The target was a FeoA family protein from Sporomusaceae.

Target sequence: MNKPLSQLVPGQAGKVSKITGNSAIQRRMVNMGLAVGTKVEVQKYAPLGDPIEIKLKGFNLSLRKAEAALIVADIAADTDNRRAG

Starting binder sequence: DDDARISVEISRDGDMRRITVTLKPGATRSAVLRRLERAMRAAARRERGDYAVVIRPADGSPPTMMPYRAPYDPNDPPPFTADNLPDGGLVNQ

In silico complex, binder last:
């Protein structure tokens, strides 16, 4: 399941699968540590829902909601719903 | 610079421009914000462009990084304000 980071709730984690936007935005996000394949976890939202703090390995990154909306993550959450009881 | 609990360095490592704020115990939120705003203006005077603002907390917590495009543009503000400055040994006073 792929979702923009801006649509994850605190505690949700995933792996960056796509960075959208123009090449300048993409380069900036990669320089901040958000390359494709990077594991990320949403930690908290500021009181107005913007900005969003996400956890990476070794540091936190604070992004505007509009920036986070451009980062798509594959939710590595439980994919085993085949035996739903 | 009256607050020895706050150290600010503006530097460049290859293509990465940085404003690094290193905190000692007892630094106040308002003092950190004032020093950071001053550093952001100084950085813009030196070299316009994209910066990573890195805040290293006094308590050994992981640093927080934020993008900042110098000079400050109210239509593209950085993702930090007085209300959302990261914790990590800061004191409200």

All structures and binding outcomes here were computed, and none has been checked by experiment.

The first trial was D76Y, which according to the structural model left binding essentially unaffected. The binder's D76 sat in a loop near the like charge of target E67. Tyrosine removed that pairing, rested against E67 and hydrogen-bonded to target R28. However, binder P79 lost its packing against target P51, S62 and L63, which may have cancelled the benefit. The starting design remained the parent.

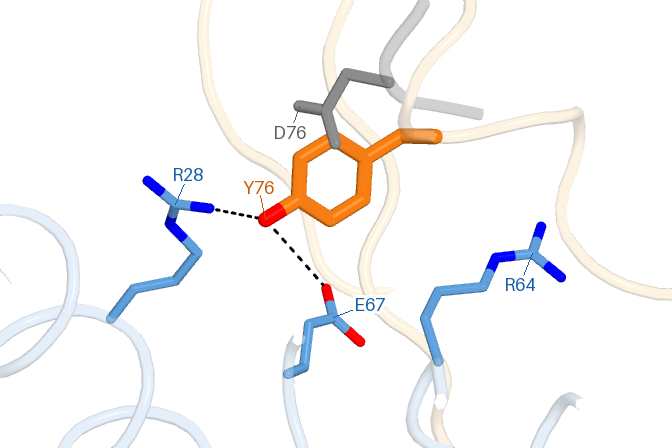
D76Y is shown near target R28, R64 and E67, with the old side chain gray, the new one orange and the target's residues blue. In every panel, a dashed line is a polar contact in that particular model; the text goes by what most predictions agree on, which may be fewer bonds.

Next came A52D+P67S+P78A, and predicted affinity was greatly reduced. In the parent, the binder's strand residues A52 and P67 both lay against target M32, P67 also met target L63, and loop residue P78 only grazed target R64. The variant could not be placed reliably. Polar groups plausibly suited this hydrophobic patch poorly, though no single swap could be blamed. The parent stayed.

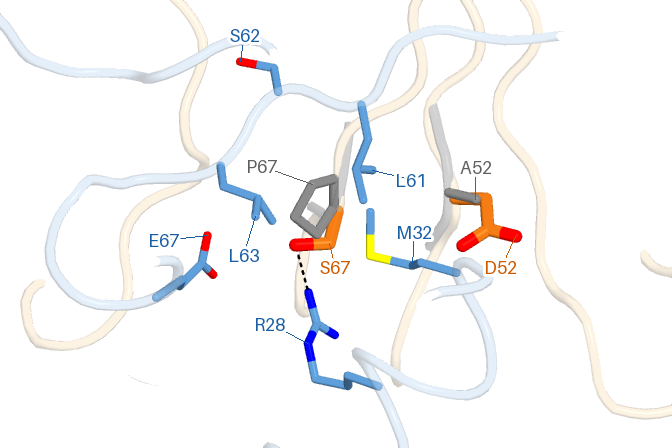
P67S and A52D are shown with target R28, M32 and L63.

P67L, tried alone, seemed in the model to diminish affinity sharply, and it was dropped. Proline's contacts with target M32 and L63 gave way to an uncertain binding position. Since leucine is also hydrophobic, the site probably depended on proline's compact ring or its restraint of the backbone.

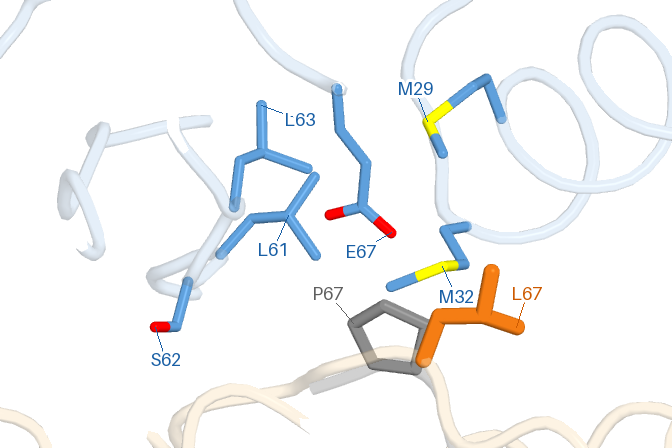
P67L is shown with target M32, L61 and L63.

For P67M+P77S, the predicted affinity class was compromised. Besides replacing the ring at binder position 67, this trial changed a loop proline whose backbone hydrogen-bonded to target R64. No dependable complex emerged. Losing either proline could have loosened the binding surface, and neither swap was kept.

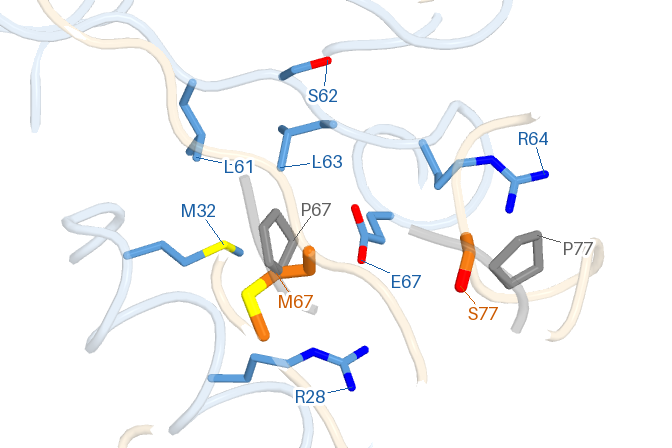
P67M and P77S are shown with target M32, L63 and R64.

Swapping in M65T was expected to leave a much weaker binder. The binder's M65 lay in a strand, hydrogen-bonded backbone to backbone with target N60 and S62, while its side chain reached target M32, F59 and L61. With threonine, the model found no convincing fit. A short, partly polar side chain presumably could not cover that hydrophobic surface. The parent was retained.

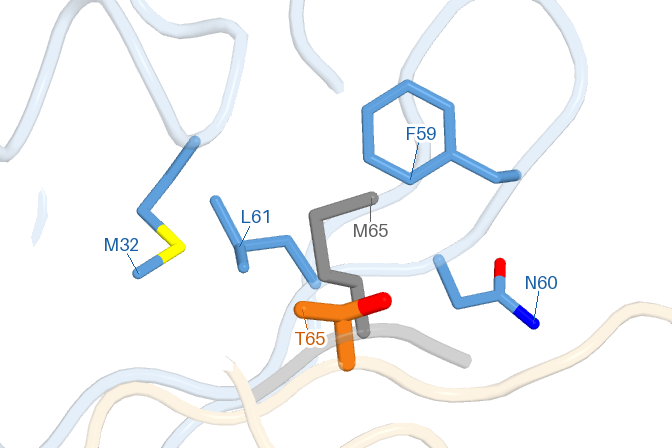
M65T is shown with target M32, F59, N60 and L61.

The computed reading on P62E+M65L was a probable gain in affinity. Binder P62, in a loop, had only skimmed the target, whereas glutamate formed a salt bridge with target K55 and leaned on target G58 and F59. Leucine at 65 gave up target L61 but preserved the backbone pairing and the hydrophobic contacts with target M32 and F59. The new charge pair was an appealing explanation, although the swaps were not separated. This design became the parent.

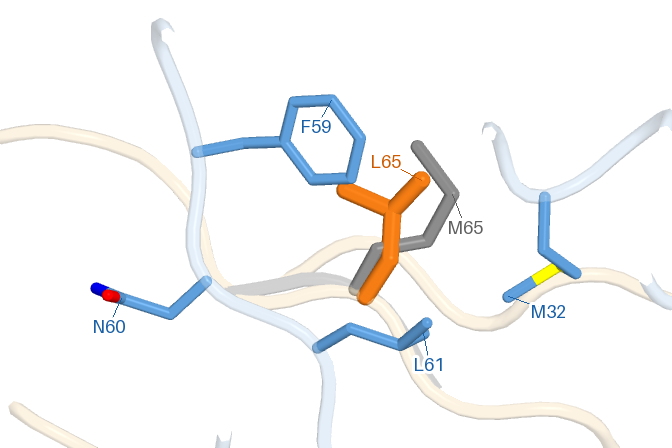
M65L is shown with target M32, F59, N60 and L61.

According to the model, L33M+M66F made no real difference to binding. Binder position 33, in a helix, had no persistent target contact with either residue. At strand position 66, phenylalanine settled against target S62, which methionine had only brushed, but binder P79 lost its packing on that same serine. One contact may simply have replaced another, and the parent stood.

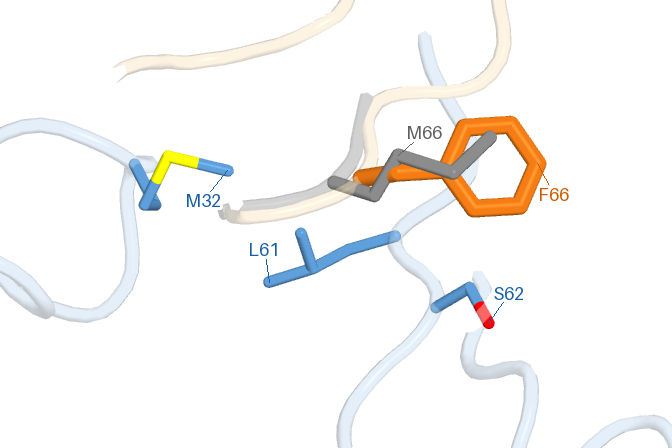
M66F is shown with target M32, L61 and S62.

Predicted affinity after M66F+D76N+A82E was about unchanged. The binder's F66 again met target S62. In the binder's loop, N76 stayed as marginal to target R64 as the aspartate had been, and neither residue at 82 engaged the target steadily. The swaps were not carried forward.

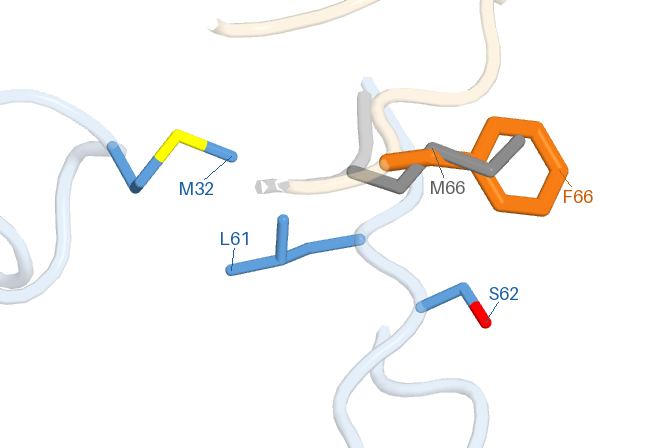
M66F is shown beside target S62, with L61 and M32.

E62Y+L65Y+P67Q appeared to cut modelled affinity severely. This trial removed the charge that paired with target K55, put a bulky ring where leucine met target M32 and F59, and replaced the proline lying against target R28, M32 and L63. The variant had no trustworthy placement. Any of these disruptions might have sufficed, and the parent was kept.

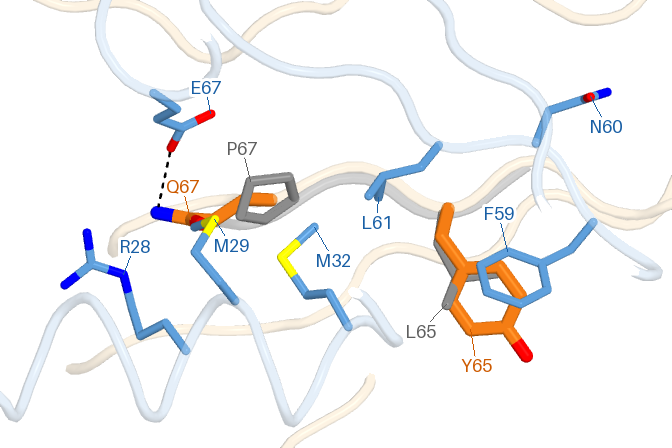
L65Y and P67Q are shown with target R28, M32 and F59.

The predicted affinity class for L23F+R69D+D76N was improved. The binder's strand residue R69 had stood near target R28, positive against positive. Aspartate removed that repulsion, though it made little direct contact in this structure. Binder N76 now hydrogen-bonded to target R64, including through its backbone, while position 23 still had no steady contact. D76N had appeared earlier without a gain, so the charge reversal was a plausible contributor, but it was never isolated. All three swaps entered the parent.

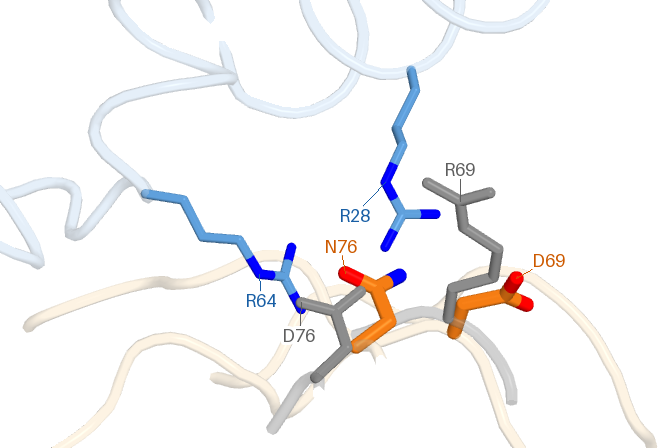
D76N and R69D are shown with target R28 and R64.

Swapping in M16Q+L65I+M66L was predicted to give a weaker binder. Binder Q16, in a strand, added a hydrogen bond to its existing contact with target N31, and I65 reached target L61 while keeping the backbone pairing. But L66 had only a faint hold on target S62, and binder A52 lost target M32. Those losses may have outweighed the additions, so the parent remained.

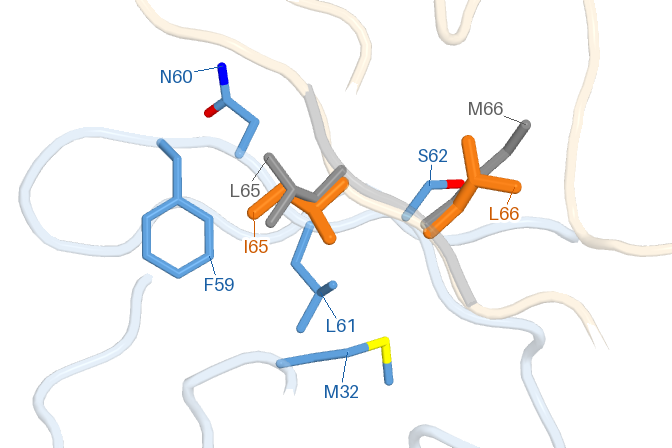
L65I and M66L are shown with target M32, F59, L61 and S62.

For A52G+L65E+N76V, the prediction was a probable large loss of affinity. Glycine removed the methyl group against target M32, glutamate brought a charge to the surface of target M32 and F59, and valine lacked the amide available to target R64. The model could not settle on a bound arrangement. Burying a charge was one likely cost among several, and the parent stayed.

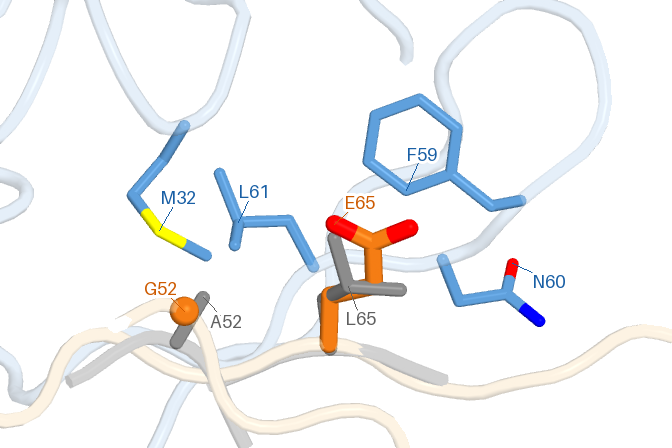
L65E and A52G are shown with target M32, F59 and L61.

According to the structural model, M66F on its own greatly increased binding, and it joined the parent. Both side chains lay against target S62, so the visible differences were elsewhere: binder P79 regained packing on target S62 while losing target P51, and binder N84 hydrogen-bonded to target E53. The ring may have helped seat this loop. Since the same swap had brought no gain with other companions on an earlier parent, its value apparently depended on context.

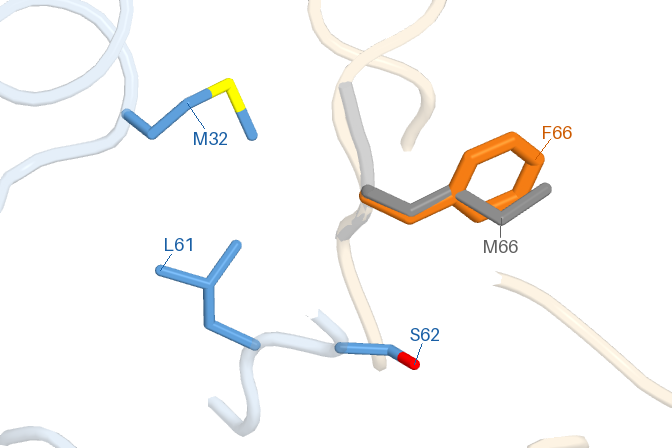
M66F is shown against target S62, near M32 and L61.

Computed affinity after M16T+A52L+N84K was greatly reduced. Binder K84 turned the hydrogen bond with target E53 into a salt bridge, but T16 hardly reached target N31, and L52, despite its size, only grazed target M32. Binder L65 also lost target M32, and binder D83 lost its backbone bond to target K44. Leucine may have crowded a space suited to alanine. The parent was retained.

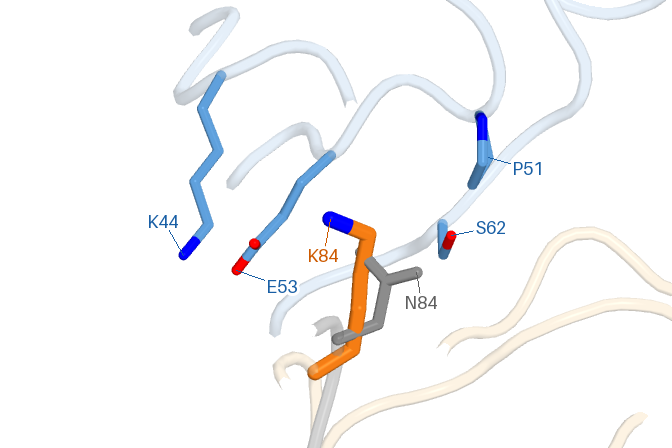
N84K is shown with target K44, P51 and E53.

F66L+F80E seemed to diminish predicted affinity steeply and was set aside. Binder L66 still met target S62, and loop position 80 had little target contact before or after. Yet binder P79 lost its backbone bond to target S62, and binder N84 lost its bond to target E53. Either phenylalanine might have been supporting the loop.

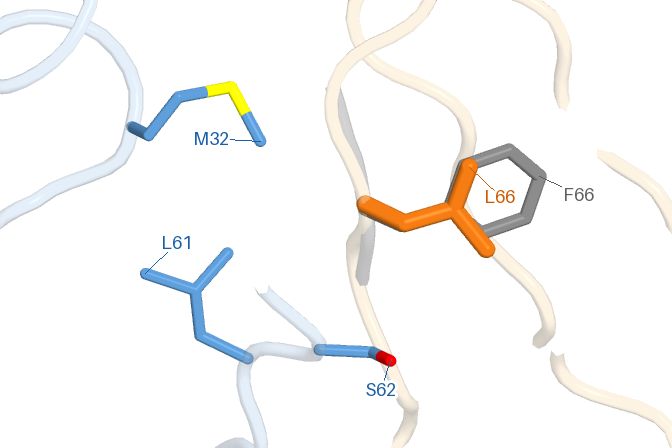
F66L is shown with target M32, L61 and S62.

With D50E+F66M, the computed affinity class was compromised. The binder's longer E50, in a strand, kept the salt bridge with target R28 and added packing there, and binder Y51 and Y68 gained backbone bonds to that arginine. M66 still touched target S62, but binder P79 lost its hold on target S62 and L63. This fitted a role for F66 in seating the loop, though D50E could also have contributed. The parent stood.

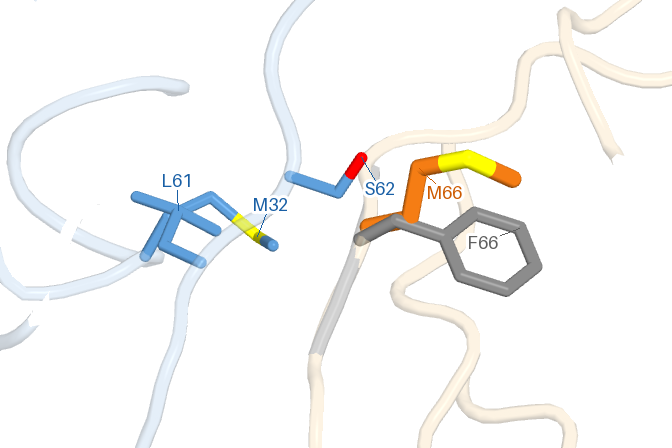
F66M is shown with target M32, L61 and S62.

Swapping in P63L was expected to make a far weaker binder. Like proline, leucine at this binder loop position rested on target F59 and paired its backbone with target N60, so the contacts did not explain the drop. The swap was not kept.

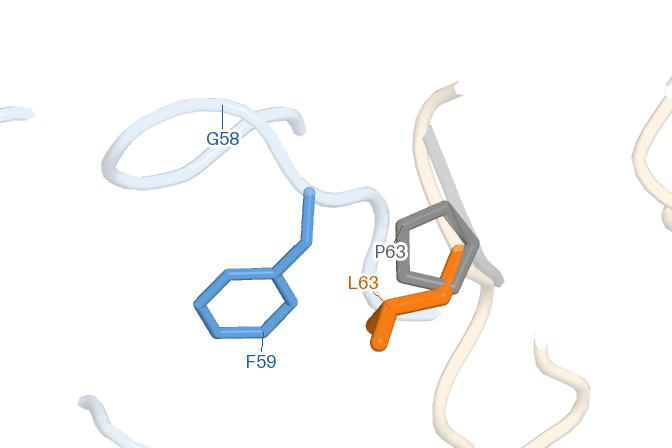
P63L is shown with target G58 and F59.

The model's reading on P63I was a probable large loss of affinity. Where proline had met target F59 and N60, isoleucine yielded no reliable complex. Two hydrophobic replacements had now fared badly, suggesting that proline's rigidity shaped the approach to the binder's pairing strand. The parent was unchanged.

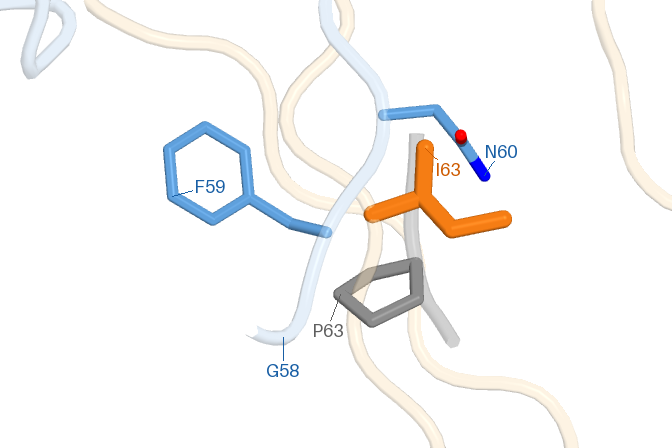
P63I is shown laid onto the parent's pose, near target G58, F59 and N60.

The best design overall was therefore that parent, carrying L23F+P62E+M65L+M66F+R69D+D76N. It was predicted to bind far better than the start, with a confidently modelled interface in which binder D69 now formed a salt bridge with target R28.

Final binder sequence: DDDARISVEISRDGDMRRITVTFKPGATRSAVLRRLERAMRAAARRERGDYAVVIRPADGSEPTLFPYDAPYDPNNPPPFTADNLPDGGLVNQ

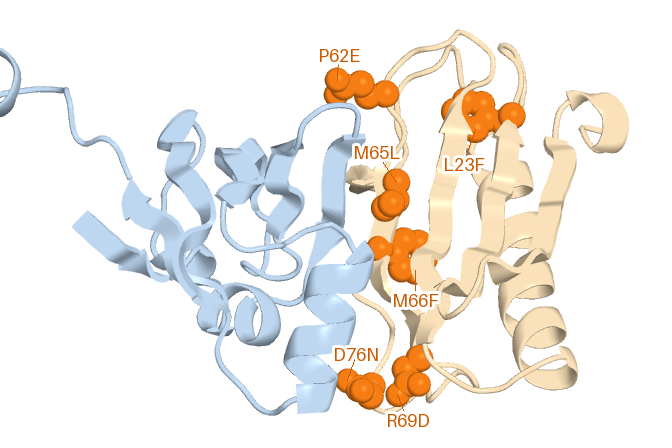
The whole final complex is shown with the target pale blue, the binder pale orange and the side chains that differ from the start as orange spheres.

The predictions favored a binder that paired its backbone with target N60 and S62, through positions 63 and 65, and covered the hydrophobic surface of target M32, F59 and L63. On the binder, that meant proline at 63 and 67, leucine or methionine at 65 and, less certainly, a small alanine at 52. Around this core, the favored design set acidic side chains at 50 and 69 against target R28 and at 62 against target K55, with M16 on target N31. Its N76, P77 and P79 held target R64, while phenylalanine at 66 appeared to help the loop engage target S62 and E53. The predictions argued against replacing P63 or P67, putting short polar or charged residues on the hydrophobic patch, facing target R28 with a positive charge, and adding peripheral contacts at the expense of the core or the P79 loop.